Designing a minibinder for a halobacterial MBL fold metallo-hydrolase

The binder covers a largely hydrophobic stretch of strands on this MBL fold metallo-hydrolase from Halobacteria, along with a neighbouring polar patch of histidines and arginines. All structures and outcomes here are computed, and no experiment supports the verdicts on binding.

Target sequence: MNVASVAVPVRTRAPGGTTNAYLLGEAPSILVDPAARTDELDRLVEERSVEHVVVTHTHPDHVGAVDAYAAETGATVWSRYGRSERFREATGRDPDRELLPGATID

Starting minibinder, 74 residues: QTQRFPVYIIPDPDDDEEKTAYLLEDNDGNIYLLGTKSSIEYLKKKYPGIKLEYNEKIKMYILPGDSKIELELQ

Computed backbone of the complex, before any changes:
């Protein structure tokens, strides 16, 4: 499938001050780890049919744009397995689904 | 939502949260690695001869769907 990556800023802990967000596929597209908004990431999200947001890290500086992109796209938010409390503390919302062993994003 | 993306969990010792990485499979059987380099070392040890391809543009390791190696994932 068509994959795009965007380096987005993180405020703390990351060497170099950036981390990667990914868009996997076009329609549907999976937005992975949107730590922050950028003009480039906004453009890619607008060009694709983002149906899922997948969060693989729950540190507060890695989830900064999760709620915003989920609200704009209506996408299902998937959290790392077993991290719902930490996810809510970091993002201000619960995930819709968890990436359990054997999970399928659908 | 007509497409399905199986997700697999593998060890990733350098991951600072759960020591795990994620593999995401697309409908053509391509597998996308969401993890650190230590998960690549795990895969190479478990599947000698695995041909993980690094895509420099997107900074991600990918196992192409036409690989000769069938992974035993769960």
């Amino acid at each position: 499938m068509n994959v795009a990556s965007v380096a987005v800023p993180v405020r703390t802990r990351a060497p170099g001050g950036t981390t990667n967000a990914y868009l996997l596929g076009e329609a549907p597209s999976i937005l992975v780890d949107p730590a922050a908004r950028t003009d480039e990431l906004d453009r890619l999200v607008e060009e694709r049919s983002v149906e899922h947001v997948v969060v693989t890290h729950t540190h507060p500086d890695h989830v900064g744009a999760v709620d915003a992109y989920a609200a704009e796209t209506g996408a299902t938010v998937w959290s790392r397995y077993g991290r719902s409390e930490r996810f809510r503390e970091a993002t201000g919302r619960d995930p819709d689904r968890e990436l359990l062993p054997g999970a399928t994003i659908d | 939502q007509t497409q399905r993306f199986p997700v697999y969990i593998i060890p990733d010792p350098d991951d600072d949260e759960e020591k795990t990485a994620y593999l995401l499979e697309d409908n053509d059987g391509n597998i996308y690695l969401l993890g650190t380099k230590s998960s690549i070392e795990y895969l190479k040890k478990k599947y000698p001869g695995i041909k993980l391809e690094y895509n420099e543009k997107i900074k991600m390791y990918i196992l192409p769907g036409d690989s000769k190696i069938e992974l035993e994932l769960q």

Every mutation is in the binder. Each variant is built on and compared with the current lead, the best design so far.

1. Binder loop residue Gln1 has no stable target contact, while strand residue Met60 rests on target Tyr22. What would happen if Q1K and M60Y were introduced? Binding would probably weaken greatly, so the starting design stays. The variant has no reliable modelled pose. Tyrosine may crowd the interface, but neither mutation is tested alone.

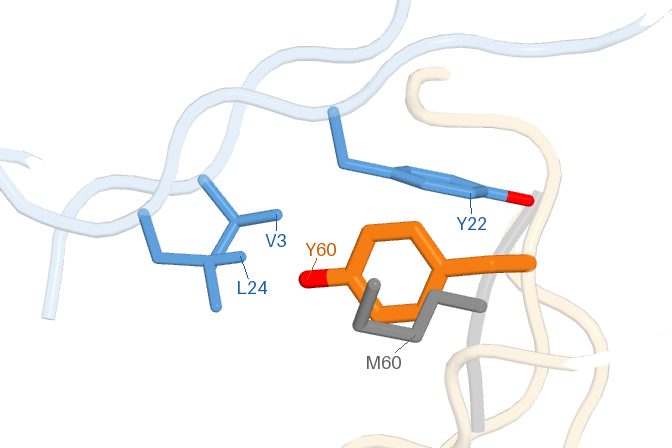
M60Y near target Val3, Tyr22 and Leu24, with the old side chain gray, the new one orange and target residues blue. These views use one predicted model apiece and draw its polar contacts as dashes; only those that persist from model to model count as bonds in the text.

2. In the binder's first two strands, Phe5 touches target Pro28, Ile30 and Ile105, and Tyr22 touches target Thr56, Arg80 and Leu99, hydrogen bonding to the arginine. Does binding drop with F5W and Y22I? No, it is predicted to climb, and both mutations enter the current lead. Trp5 keeps Ile30, Ile105 and a backbone hydrogen bond to the latter, while Ile22 keeps Thr56 and Arg80 without the hydrogen bond. The larger ring may cover the isoleucines better, though the credit cannot be divided.

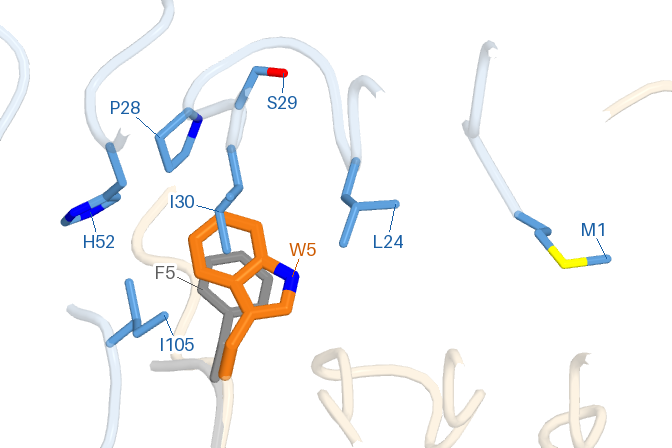
F5W among target residues including Pro28, Ile30 and Ile105.

3. In the binder's loops, Arg4 hydrogen bonds to target Thr104, and Glu17 bonds to target Thr58 and His59 and forms a salt bridge with Arg86. Are R4W and E17L expected to raise affinity? No, a large decrease is expected, and both are dropped. Trp4 lies against Thr104 and Asp106, and Leu17 shifts to Arg80 and Arg83. Losing polar bonds at both sites is a likely cause.

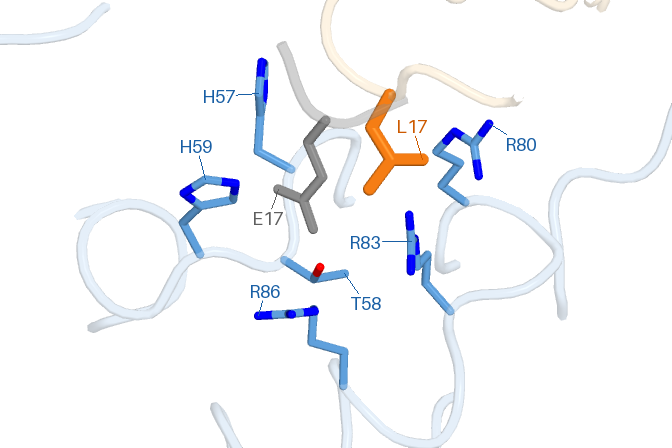
E17L with target His57, Thr58, His59, Arg80, Arg83 and Arg86.

4. Binder strand residue Val7 nestles against target Leu99, Ala103 and Ile105, pairing its backbone with Ala103. What would V7N do? Binding would probably weaken, so valine stays. Asn7 adds hydrogen bonds to the target backbone but gives up packing against Ala103 and Ile105, which suggests that hydrophobic contact is worth more here.

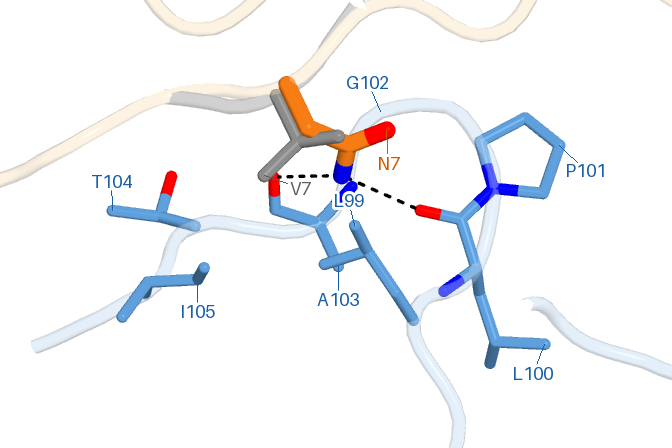
V7N beside the target stretch from Leu99 to Ile105.

5. Binder Trp5 covers target Ile30 and Ile105, and Tyr32, in the third strand, meets target Met1, Val3 and Leu24. Does binding fall with W5F and Y32L? Yes, it is predicted to fall, and neither is kept. Phe5 holds both isoleucines and adds Met1 and Pro28, but Leu32 retains only Leu24. Either smaller side chain could be responsible.

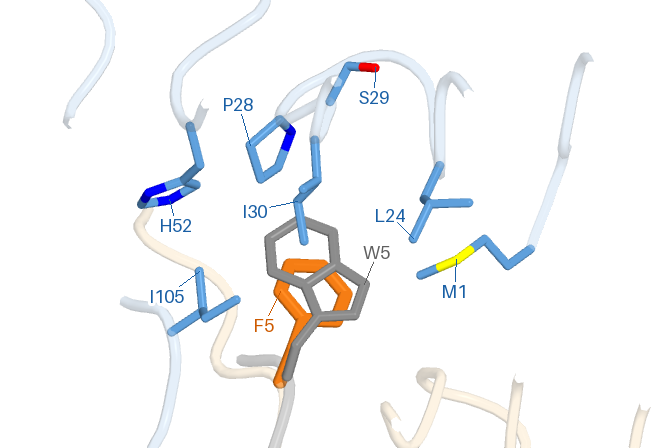
W5F with target residues including Met1, Pro28, Ile30 and Ile105.

6. Binder Glu56 sits in a loop with no lasting target contact. Is E56P expected to increase affinity? No, essentially no change is expected, and the current lead stands. Proline makes no steady contact either, and the loop apparently tolerates its rigidity.

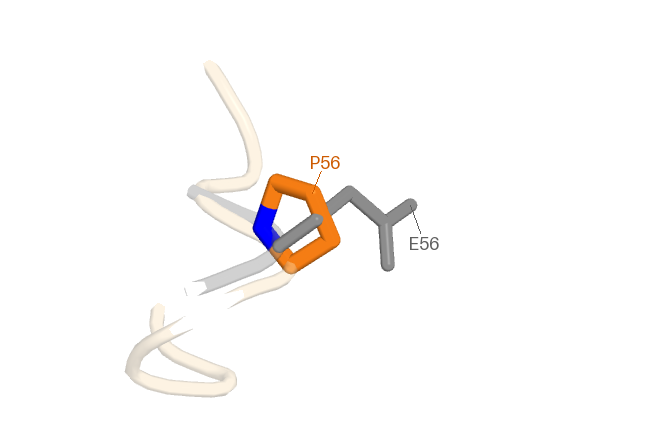
E56P, with no target residue near enough to draw.

7. Binder Tyr32 spans target Met1, Val3 and Leu24, and strand residue Ile62 also touches Met1. Suppose Y32V and I62F were introduced: what then? Binding would likely weaken sharply, so both are discarded. Val32 reaches only Met1, and Phe62 has no stable contact. Together they seem to leave this hydrophobic patch poorly covered.

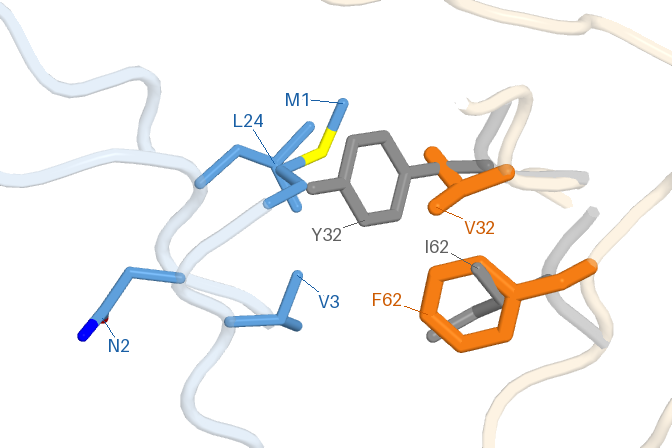
Y32V and I62F near target Met1, Asn2, Val3 and Leu24.

8. Binder Ile22 touches target Thr56 and Arg80, while the backbone of strand residue Lys59 hydrogen bonds to target Tyr22. Do I22V and K59G lower binding? No, it holds steady in the prediction, and the current lead is unchanged. Val22 meets Arg80 and Leu99, and Gly59 preserves the hydrogen bond, which needs no side chain.

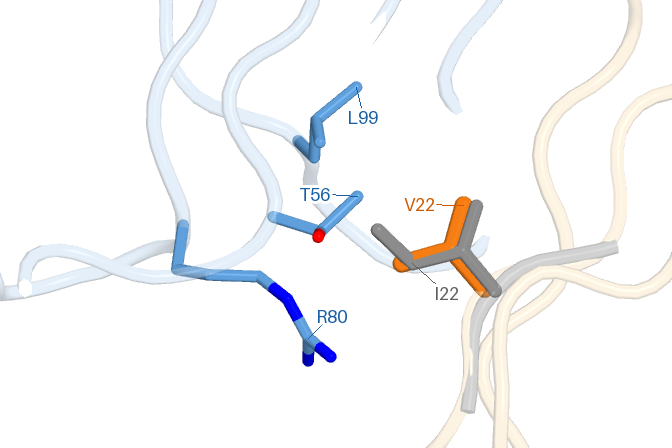
I22V with target Thr56, Arg80 and Leu99.

9. Binder strand residue Thr20 hydrogen bonds to target Arg80 through both backbone and side chain, and Tyr32 lies over target Met1, Val3 and Leu24. Should T20Y and Y32W increase affinity? No, a steep decrease is expected, and neither is adopted. Tyr20 touches Arg80 without those bonds, and Trp32 loses Leu24. One or both rings may be too bulky.

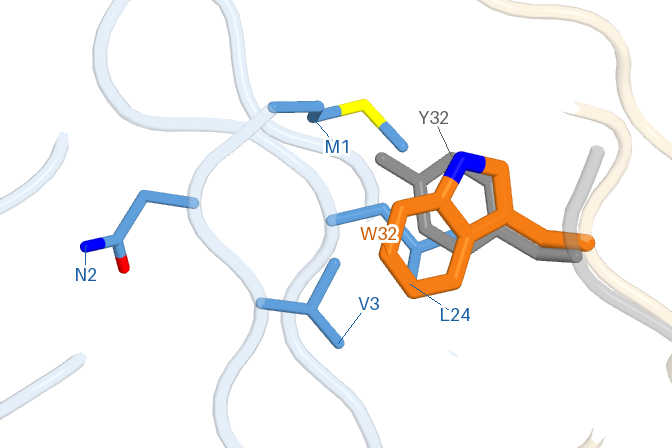
Y32W near target Met1, Asn2, Val3 and Leu24.

10. Binder Lys59 holds target Tyr22 through its backbone. What would K59R alone do? Binding would probably weaken, so lysine remains. Arginine keeps both the positive charge and the hydrogen bond, and the contacts offer no clear explanation.

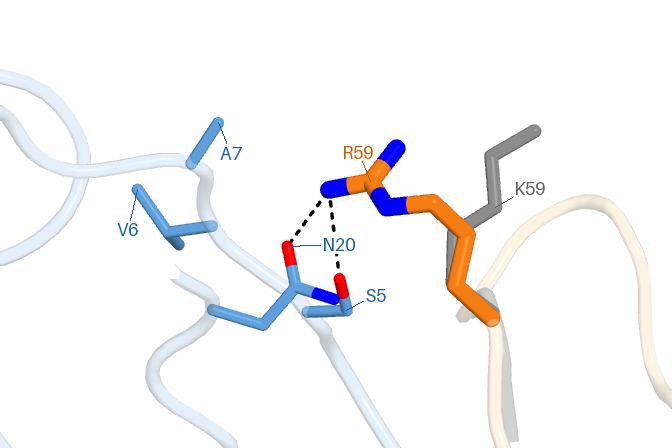
K59R near target Ser5, Val6, Ala7 and Asn20.

11. Binder Glu17 bonds to target Thr58, His59 and Arg86, and binder Lys59 to target Tyr22. Does binding drop with E17V and K59F? Yes, a drop is predicted, and both are set aside. Phe59 keeps the backbone bond, while Val17, like leucine earlier, lies against Arg80 and Arg83. This polar patch seems to prefer a carboxylate, although both replacements come with a second mutation.

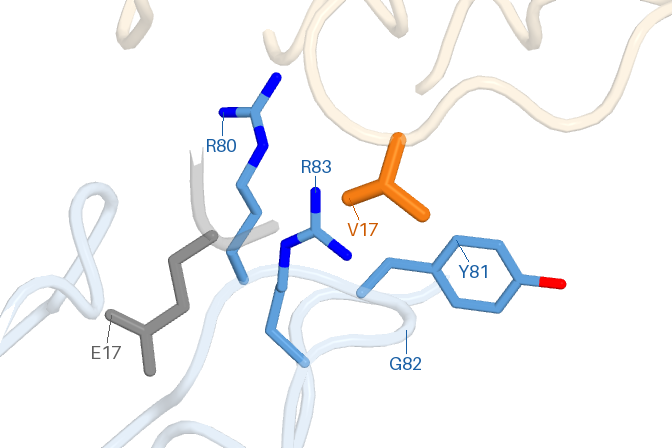
E17V with target Arg80, Tyr81, Gly82 and Arg83, the old binder overlaid on the new pose.

12. Pro6, in the binder's first strand, only grazes target Ala103 and Thr104. Is P6K expected to raise affinity? Yes, an increase is expected, and P6K joins the current lead. Lys6 merely brushes Ala103, so direct contact explains little. Proline lacks a backbone NH and fits strands poorly, so removing it may steady the strand that pairs with the target.

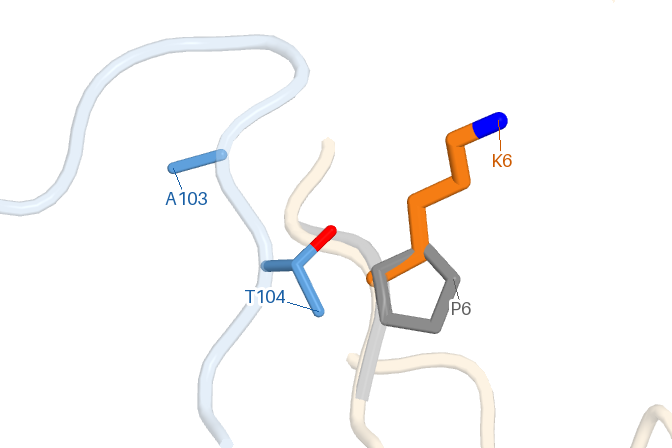
P6K beside target Ala103 and Thr104.

13. Binder Lys6 skims target Ala103, and loop residue Ile58 touches target Val3, Ala4 and Tyr22, with a backbone bond to Ser5. How would K6Y and I58F affect binding? It would probably weaken, and neither is carried forward. Tyr6 gains Thr104, while Phe58 trades Ala4 and Tyr22 for Met1. The ring at 58 may fit less well, but its effect is not isolated.

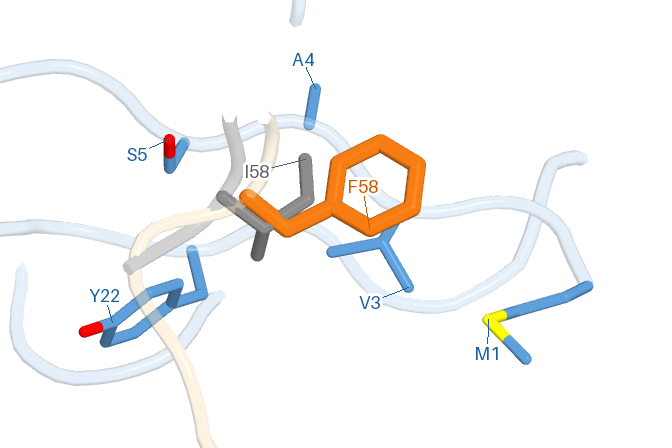
I58F near target Met1, Val3, Ala4, Ser5 and Tyr22.

14. Neither binder Ile40, in a helix, nor binder Leu63, in a strand, steadily touches the target. Does binding drop with I40V and L63I? No, it is predicted to climb, and the current lead takes both. The new residues make no steady contact either, so any benefit is presumably indirect, perhaps through the binder's own packing.

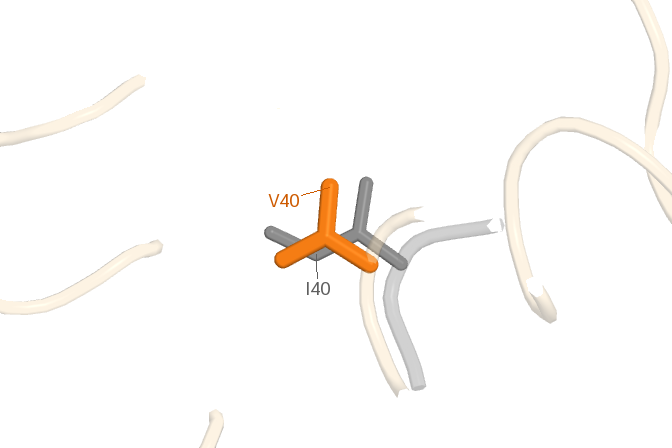
I40V, with no target residue within drawing range.

15. Binder loop residue Glu18 leans on target Arg80 and forms a salt bridge with Arg83. Is E18R expected to increase affinity? No, little change is expected, so glutamate stays. Arg18 loses the bridge and brings a like charge near Arg80, but new contact with target Tyr81 may compensate.

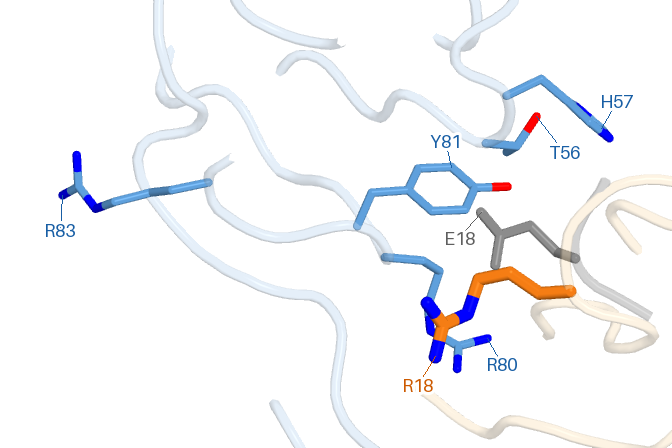
E18R among target residues including Arg80, Tyr81 and Arg83.

16. Binder Trp5 now contacts target Leu24, Pro28, Ser29, Ile30 and Ile105, while loop residue Asp16 has no stable partner. What would follow from W5Q and D16N? Binding would likely be much weaker, and both are rejected. Gln5 keeps the backbone bond to Ile105 but packs only against Met1 and Ile30, and Asn16 stays unengaged. Losing the ring is the likelier cause, though the pair is tested together.

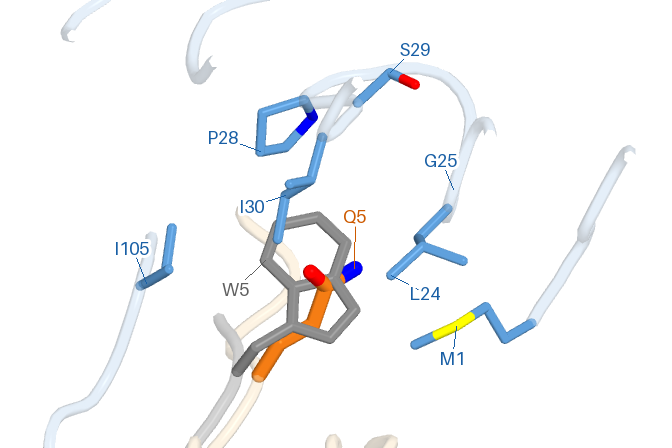
W5Q with target residues including Leu24, Pro28, Ile30 and Ile105.

17. Binder Ile58 touches target Val3 and bonds through its backbone to target Ser5. Does I58S reduce binding? No, predicted binding holds steady, and the current lead is retained. Serine preserves both interactions, suggesting that a large hydrophobic side chain is unnecessary here.

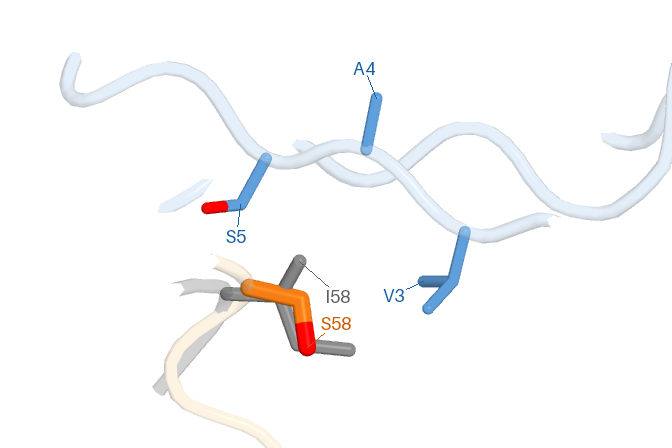
I58S beside target Val3, Ala4 and Ser5.

The best design is the one from variant 14, carrying F5W, P6K, Y22I, I40V and L63I. It is predicted to bind far better than the starting design, with a confidently modelled interface.

Final sequence: QTQRWKVYIIPDPDDDEEKTAILLEDNDGNIYLLGTKSSVEYLKKKYPGIKLEYNEKIKMYIIPGDSKIELELQ

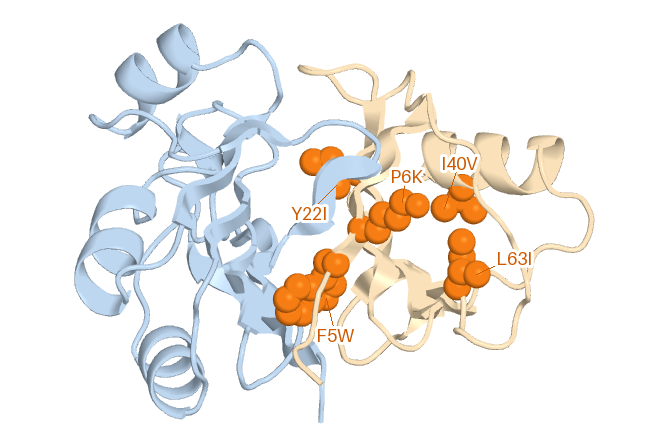
The final complex, target pale blue and binder pale orange, with side chains that differ from the start as orange spheres.

What does this target want from a binder? The predictions favor a strand that pairs with target Gly102, Ala103 and Ile105. It should carry a large aromatic at binder position 5 over target Ile30 and Ile105, a hydrophobic valine at 7, and lysine in preference to proline at 6. Alongside it, they favor a compact aliphatic residue at binder position 22 and tyrosine at 32 against target Val3 and Leu24. At the polar patch, they favor binder Glu17 for target Thr58, His59 and Arg86, and binder Thr20 for target Arg80. Several of these preferences rest on paired mutations.

Binder positions 58 and 59 supply backbone hydrogen bonds and tolerate small side chains, and the salt bridge from 18 appears dispensable. The predictions argue against polar residues at 5 or 7, hydrophobic ones at 17 and arginine at 59. Less certainly, they discourage replacing binder Tyr32 or adding rings at binder positions 20, 58, 60 and 62.